# Antibody Fv variants against a bacterial DUF4844 domain-containing protein

The target was a bacterial DUF4844 domain-containing protein, possibly a single domain of it.

Target sequence: MTKEEAYILLSFHSCRNNDIENEKWENGFLGSLRPFQGKLYECNFIEIMECLKVLADDFMKPTINQALLSDVYSIIHLGRRWIDRADFVTQEQQKQIIKWVDMIQDCFYYLLEGDVDTAFLEYEYKIDNKES

Starting Fv: VH: DVQLQESGPSLVKPSQTLSLTCSVTGDSVSSGNWSWIRKFPGNRLEYMGYVSFSGSAKYNPSLKSRISITRDTSKNQYYLDLNSVTTEDTATYYCANGRLSYWGQGTLVTVSA VL: DIVLTQSPATLSVTPGNSVSLSCRASQSLYMPLHWYQQKSHESPRLLIKYISHLLSGIPSRFRGRGRGTRFRLSINSVETEDFGMYFCQQSYETPYTFGGGTKLEIK

The predicted pose of the binder on its target:
Amino acid sequence: MTKEEAYILLSFHSCRNNDIENEKWENGFLGSLRPFQGKLYECNFIEIMECLKVLADDFMKPTINQALLSDVYSIIHLGRRWIDRADFVTQEQQKQIIKWVDMIQDCFYYLLEGDVDTAFLEYEYKIDNKES
Amino acid sequence: DVQLQESGPSLVKPSQTLSLTCSVTGDSVSSGNWSWIRKFPGNRLEYMGYVSFSGSAKYNPSLKSRISITRDTSKNQYYLDLNSVTTEDTATYYCANGRLSYWGQGTLVTVSA
Amino acid sequence: DIVLTQSPATLSVTPGNSVSLSCRASQSLYMPLHWYQQKSHESPRLLIKYISHLLSGIPSRFRGRGRGTRFRLSINSVETEDFGMYFCQQSYETPYTFGGGTKLEIK
């Protein structure tokens, strides 16, 4: 995944991308919550985290791309707001979305502090234990 | 392309049940959400409710005791039943998908003695 | 229920001039605010989703903007085909609601 691809994917997951009829918009992290249609997509969570890995060093620069910050914040903020208002989501599904949002938020927090190693520790532990 | 088409009576007497059918082509009613909307004389739109991906329905509270929205996945249709109608239920009734991006042509239902 | 208040109720305009239609929500919507056009004897047509995203085939003279509780639909250089009713609609919280509409008519 290139940095350019990561920026584009985040803009779909955040619903900022203007290509609103693209399937990546409606099947992305936020788009798949409005309206909720009964399915959670773990691949969207994984893709967001992989985008953040590719873009991690851009957080370490003297200036940070405003769109990057806006996209990640929107995923976190709207993810909570939209799941709270989703009809027919189960308690287990709601807890799962909140867990993903919490991990993205914690990753974002450590990236803003300049601590790349800590930002991905919990995510990488989760992925290693699923695949081992 | 998704297409929706309403069918049912154009005249219903007060106190009766208004029953409409929406026939869907180009998508499956077994997935996604499927809505009913009505437009009153005077151009006011009201979202009536929807049947969800699971077959459960959610209704506008103003209609909850009178409204039923159901589906038949084998016919790819979904239905509106509105009980105990009055002349105030006279409206053009639309079916639409859950994102409200595809609408039927609408059917005028007049409630008159 | 979330109330959407549209103003003005009627807007008279000469073709070629620009207009702005207002939609105010009774509470913050957090993005799912949409705009529809309805011409006489037609079904509502979705123009704009999520405040500002134009659907395919909608002319670029239409623009949506807004935030929180205040939203606007702008039409740059109104054409004769633009006359009709315009509705805002929210899908943040069920029951979904529509504004009362703005009638755009020839002056």

The site combined helical residues, including W25, E26, L78, R81 and W82, with loop residues around C15–E21, R34–G38 and R85–F88. Every structure and outcome here was computed, and none rests on a binding measurement.

Binder residues are labelled heavy or light and numbered sequentially along each chain; unlabelled residues belong to the target. Each variant was built on, and compared with, the best design so far, called the template.

1. Following heavy R99→Y, light P32→L and light H53→L, the complex showed improved predicted binding. In CDR-H3, the arginine had formed a salt bridge with E26 and a hydrogen bond to the R34 backbone. Tyrosine still lay against E26 and P35, but hydrogen-bonded to Q37 and the backbones of E26 and G31. Light L32 kept the W82 contact and reached R34, while light L53 gave up hydrogen bonds to C15 and N18 and rested against N17 and N18. A closer fit may have outweighed the lost salt bridge, though no substitution was tested alone. All three entered the template.

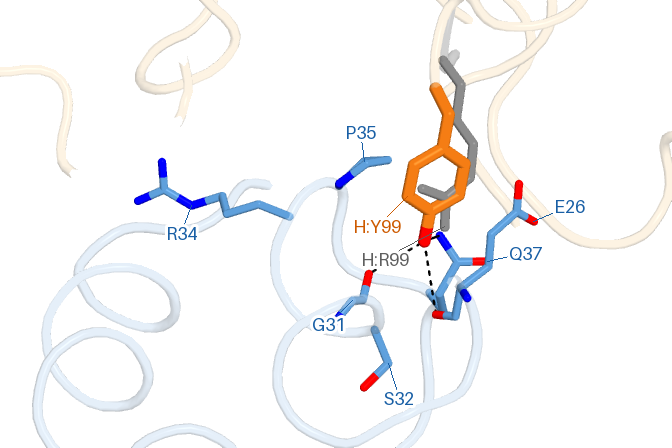
Heavy R99→Y near E26, G31, P35 and Q37, with the old side chain gray, the new one orange and target residues blue. Only one of the repeated predictions is pictured each time, with dashes for its possible hydrogen bonds; the text goes by what most predictions agree on, which may be fewer bonds.

2. Given light L53→E and light T94→E, the binder was predicted to bind far worse. No reliable pose emerged, so the new contacts were unknown. Light T94 had hydrogen-bonded to D87, which a glutamate might repel, and light L53 had offered an uncharged surface to N17 and N18. The template stood.

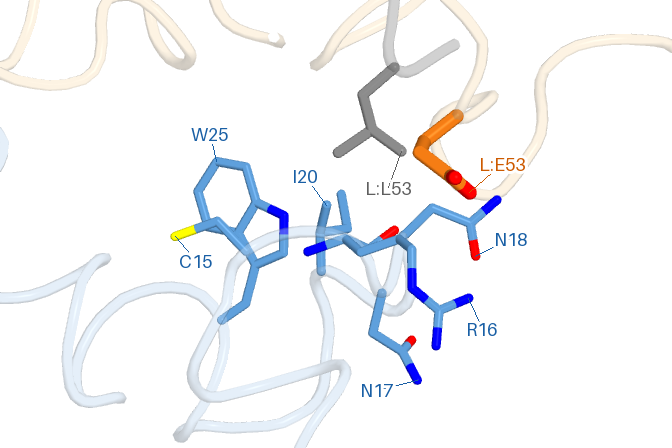
Light L53→E beside the C15–N18 stretch, I20 and W25.

3. The takeaway for light Y30→L with light Y50→V was that predicted binding deteriorated sharply. Light L30 preserved the packing on R81 and the backbone hydrogen bond to W82. In CDR-L2, however, light Y50 had lain against C15 and W82, whereas valine touched only W25. The short, branched side chain probably could not span that space, although the leucine may also have contributed. Neither was kept.

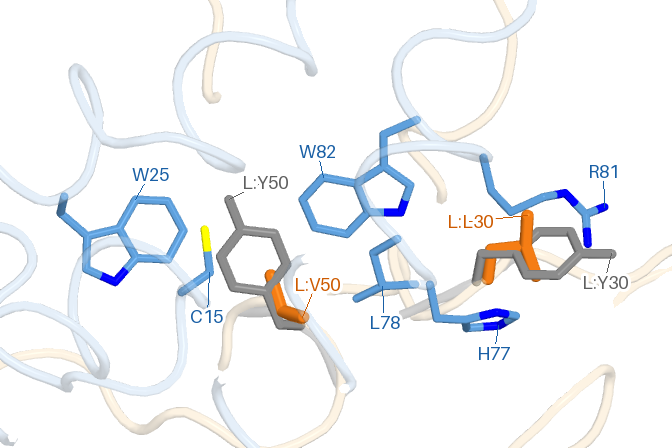
Light Y30→L and light Y50→V among C15, W25, R81 and W82.

4. Heavy Y50→A with light Y50→M was predicted to leave binding about level with the template. Alanine lost the hydrogen bond to D87 and only grazed F88, though heavy N33 now met F88. Methionine, long and flexible, retained C15 and W82 and added W25. Either both tyrosines were replaceable or a gain offset a loss. The template was unchanged.

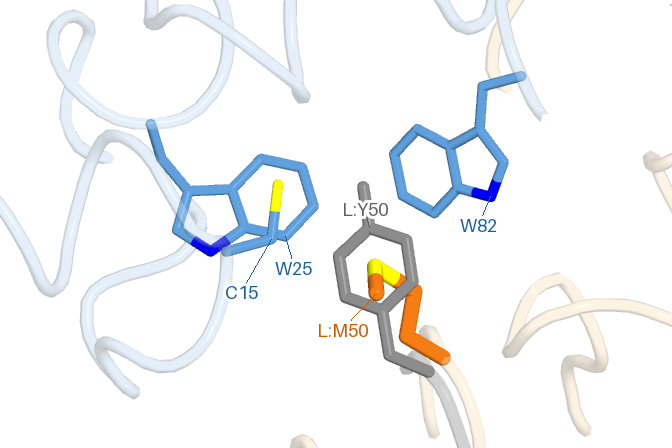
Light Y50→M with C15, W25 and W82.

5. Following light L53→P and light L54→F, modelled binding was severely impaired. Light L53 had packed against N17 and N18, while light L54 had only brushed N18. The variant could not be placed with confidence. Proline restricts the backbone and may have distorted CDR-L2, but its effect could not be separated from that of the bulky phenylalanine. Both were dropped.

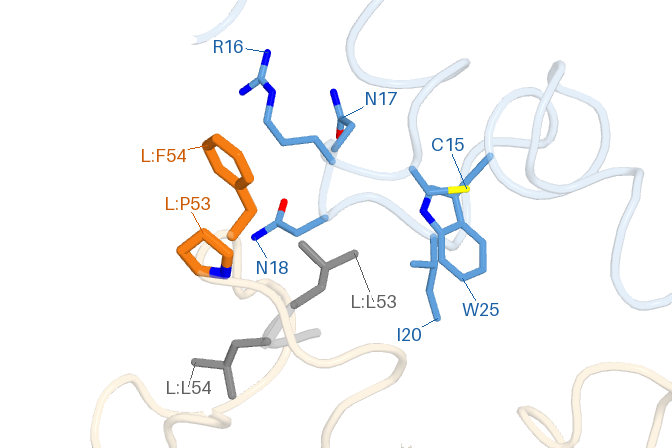
Light L53→P and light L54→F near C15–N18, with the variant overlaid on the earlier design's pose.

6. With heavy F53→W and light Y50→R, the binder was expected to bind worse. Tryptophan covered F36, Q37, G38 and F88 just as phenylalanine had, and arginine still reached C15 and W82. Only the packing of heavy Y99 on Q37 disappeared, so the contacts explained little. Placing a charge beside hydrophobic residues may have carried a cost. The template was retained.

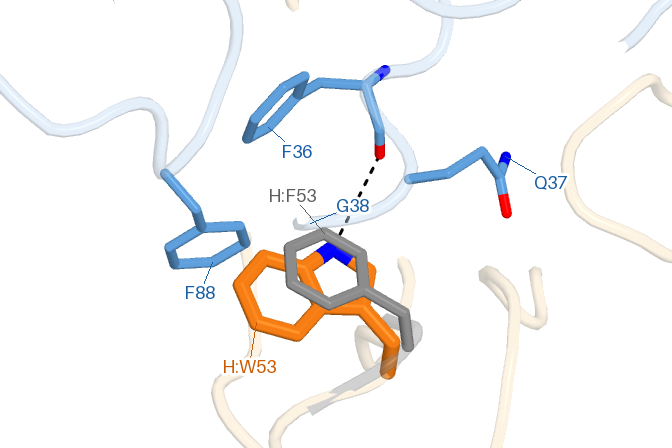
Heavy F53→W against F36, Q37, G38 and F88.

7. For heavy S52→N with heavy F53→Y, the computed result was improved binding. In CDR-H2, asparagine packed on F88 as serine had. Tyrosine stayed on F36, Q37 and G38 but left F88, and heavy N33 gained contact with P35. The pair may have seated the heavy chain better on this loop, but the contacts did not single out a cause. This variant became the template.

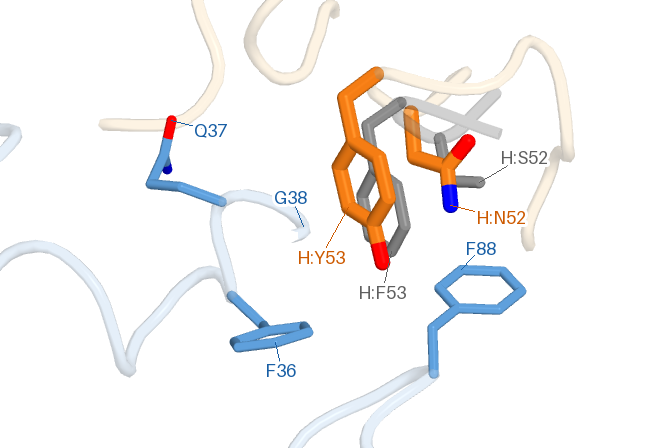
Heavy F53→Y and heavy S52→N beside F36–G38 and F88.

8. Heavy Y99→S, light L54→H and light T94→H together gave a large predicted regression from the template. Heavy Y99 had by now been nestled among W25, E26, G31, P35 and Q37; serine managed only a hydrogen bond to E26. Light H54 kept the backbone hydrogen bond to N18, but light H94 lost the one to D87. Removing the central ring was the likeliest cause, perhaps compounded at D87. None was carried forward.

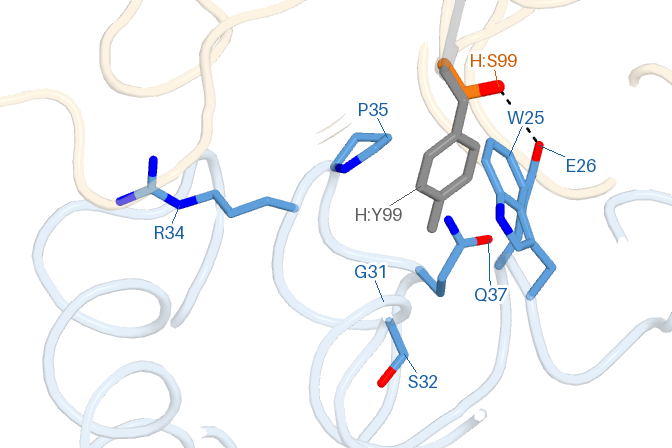
Heavy Y99→S amid W25, E26, G31, P35 and Q37.

9. Following heavy A57→G and light M31→F, the complex showed greatly impaired predicted binding. Heavy A57 had only skimmed F88, and glycine made no lasting contact. Light F31 kept methionine's contact with L78 and added C15, while heavy Y102 lost its hydrogen bond to E21. These modest shifts hardly explained so large a drop; a looser CDR-H2 or an ill-fitting ring was possible. The template stayed.

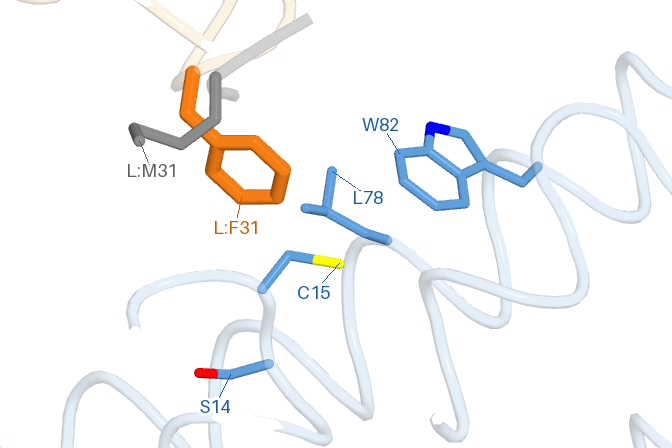
Light M31→F near C15, L78 and W82, with the old binder overlaid on the new pose.

10. Given heavy G98→V, heavy Y99→F and heavy S101→R, the binder was predicted to bind worse. Valine packed on P35, which glycine had scarcely reached. Arginine, replacing a serine with almost no contact, gained a salt bridge to E21 and a hydrogen bond to the I20 backbone. Phenylalanine, however, kept only E26 and P35 and made none of tyrosine's hydrogen bonds. Heavy N33 also lost P35 and F36, and heavy Y102 its bond to E21. The new contacts apparently did not repay these losses, and the variant was set aside.

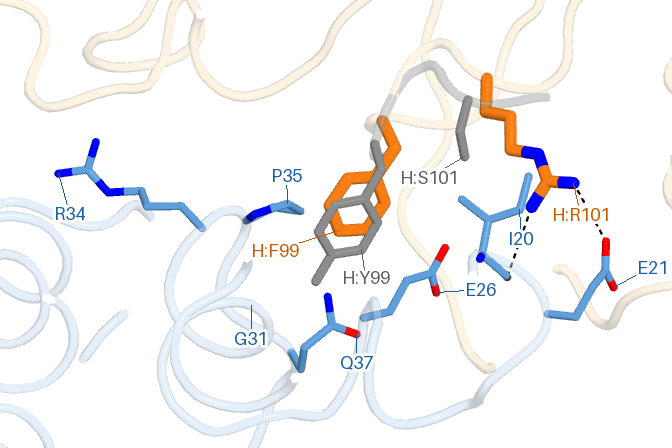
Heavy Y99→F and heavy S101→R with I20, E21, E26, P35 and Q37.

11. The takeaway for heavy S56→E with light S91→G was that predicted binding held roughly steady. Glutamate packed on F88 as serine had, and light position 91 remained at the fringe of R34. Neither serine hydroxyl seemed essential. The template did not change.

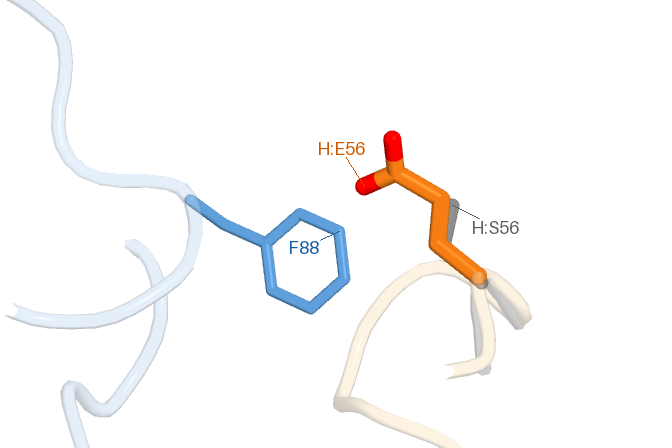
Heavy S56→E next to F88.

12. Heavy Y53→Q with light Y50→I fell far below the template in predicted binding. Glutamine packed on Q37 and hydrogen-bonded to its backbone, but gave up F36 and G38. Isoleucine touched W25 and W82 yet, like valine earlier, missed C15. Heavy N33 also lost its bond to the F36 backbone. Replacing broad rings with smaller side chains plausibly weakened both patches, and neither substitution was kept.

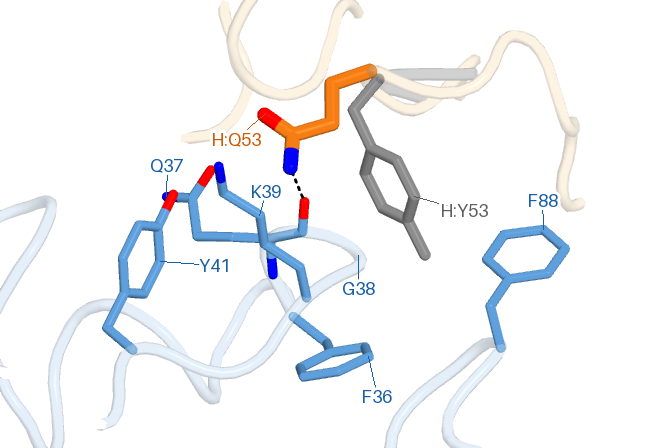
Heavy Y53→Q beside F36, Q37, G38 and F88.

13. Following heavy S56→I, light L32→A and light E93→K, modelled binding was drastically impaired, with no dependable pose. The original residues had packed on F88, packed on R34 and W82, and grazed R34, respectively. Alanine may have left a gap against W82, and lysine may have been repelled by R34, but blame could not be assigned. The template was retained.

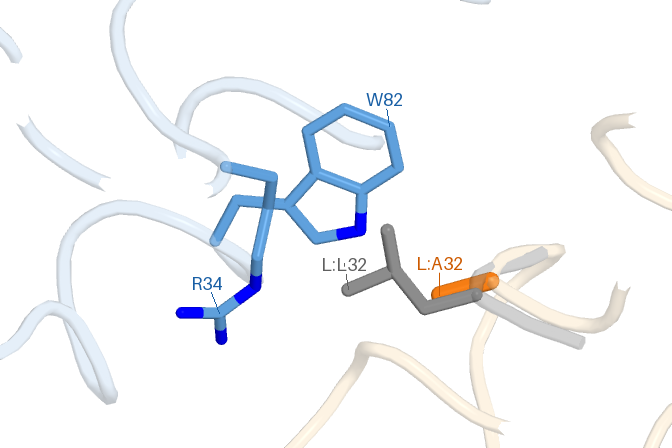
Light L32→A near R34 and W82.

14. With heavy Y102→F and light M31→F, the binder was expected to bind worse. Heavy Y102 had packed on I20 and hydrogen-bonded to E21; phenylalanine held neither contact. Light F31 still touched L78. Since it had also featured in variant 9, suspicion fell on that ring as well as on the missing hydroxyl. Both substitutions were discarded.

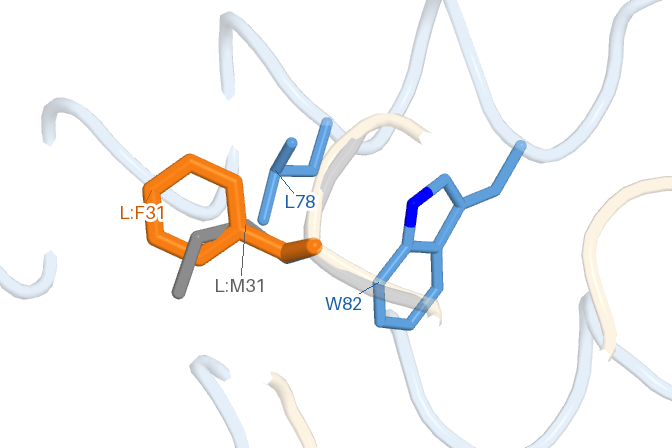
Light M31→F beside L78 and W82.

15. For heavy Y50→V, light Y30→L and light T94→Y, predicted binding deteriorated steeply. Valine still touched F88 and light Y94 still touched D87, but both positions lost their hydrogen bonds to D87, and heavy K58 stopped packing there. Heavy Y53 shifted from F36 toward K39, while light L30 again preserved its contacts. As the heavy Y50 bond had been dispensable in variant 4, the wider loss around D87, or an unseen cost of leucine, seemed more plausible. The template stood.

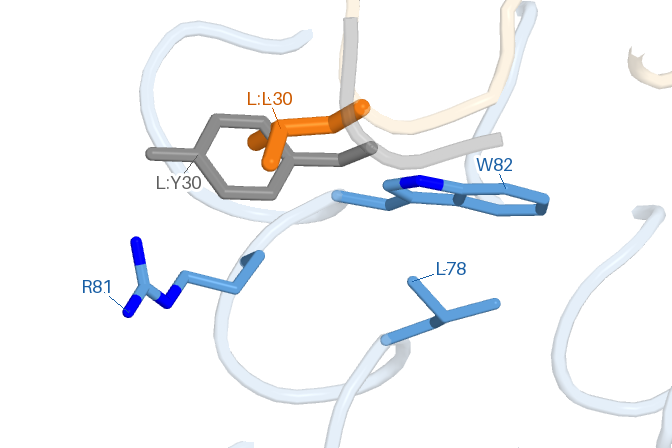
Light Y30→L with L78, R81 and W82.

16. Heavy Y102→H with light S56→G produced essentially no predicted change from the template. Histidine lost the E21 hydrogen bond and only brushed I20, and light position 56 remained marginal to N18. This suggested that the E21 bond mattered little, pointing further toward light F31 in variant 14. Neither substitution was adopted.

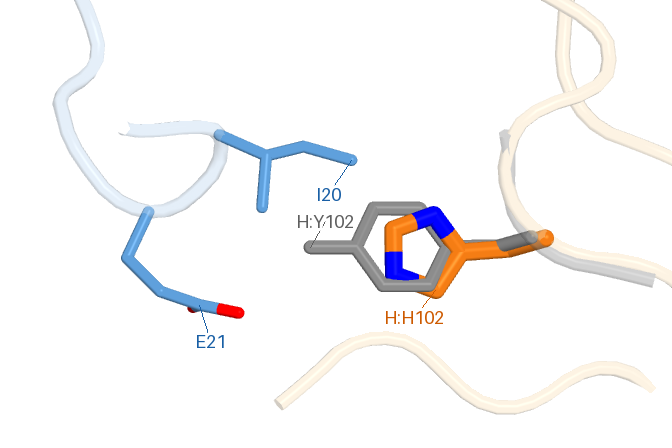
Heavy Y102→H near I20 and E21.

The best design was variant 7, carrying heavy S52→N, F53→Y and R99→Y with light P32→L and H53→L. It was predicted to bind far better than the starting Fv, with a confidently modelled interface.

Final Fv: VH: DVQLQESGPSLVKPSQTLSLTCSVTGDSVSSGNWSWIRKFPGNRLEYMGYVNYSGSAKYNPSLKSRISITRDTSKNQYYLDLNSVTTEDTATYYCANGYLSYWGQGTLVTVSA VL: DIVLTQSPATLSVTPGNSVSLSCRASQSLYMLLHWYQQKSHESPRLLIKYISLLLSGIPSRFRGRGRGTRFRLSINSVETEDFGMYFCQQSYETPYTFGGGTKLEIK

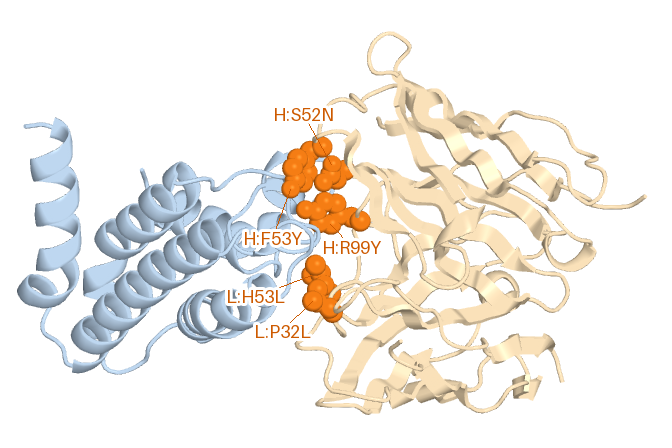
The final complex, with the target pale blue, the binder pale orange and side chains differing from the start as orange spheres.

The predictions favored tyrosine at heavy 99, offering a ring for packing and a hydroxyl for hydrogen bonding around E26, G31, P35 and Q37. They also favored tyrosine at heavy 53 against F36–G38, with asparagine at heavy 52 on F88. On the light chain, they favored leucines at 32 and 53, facing W82 and N18 respectively, and tyrosine or possibly methionine at 50 to reach both C15 and W82. D87 was best met by light T94 and the salt bridge from heavy K58.

Heavy 50, 56 and 102 and light 56 and 91 each tolerated at least one replacement. The predictions argued against short branched side chains or arginine at light 50, leucine at light 30, phenylalanine at light 31, glutamate or proline at light 53, larger residues at light 94, and removing the tyrosine from heavy 99. Because substitutions always came in groups, each of these preferences remained an inference.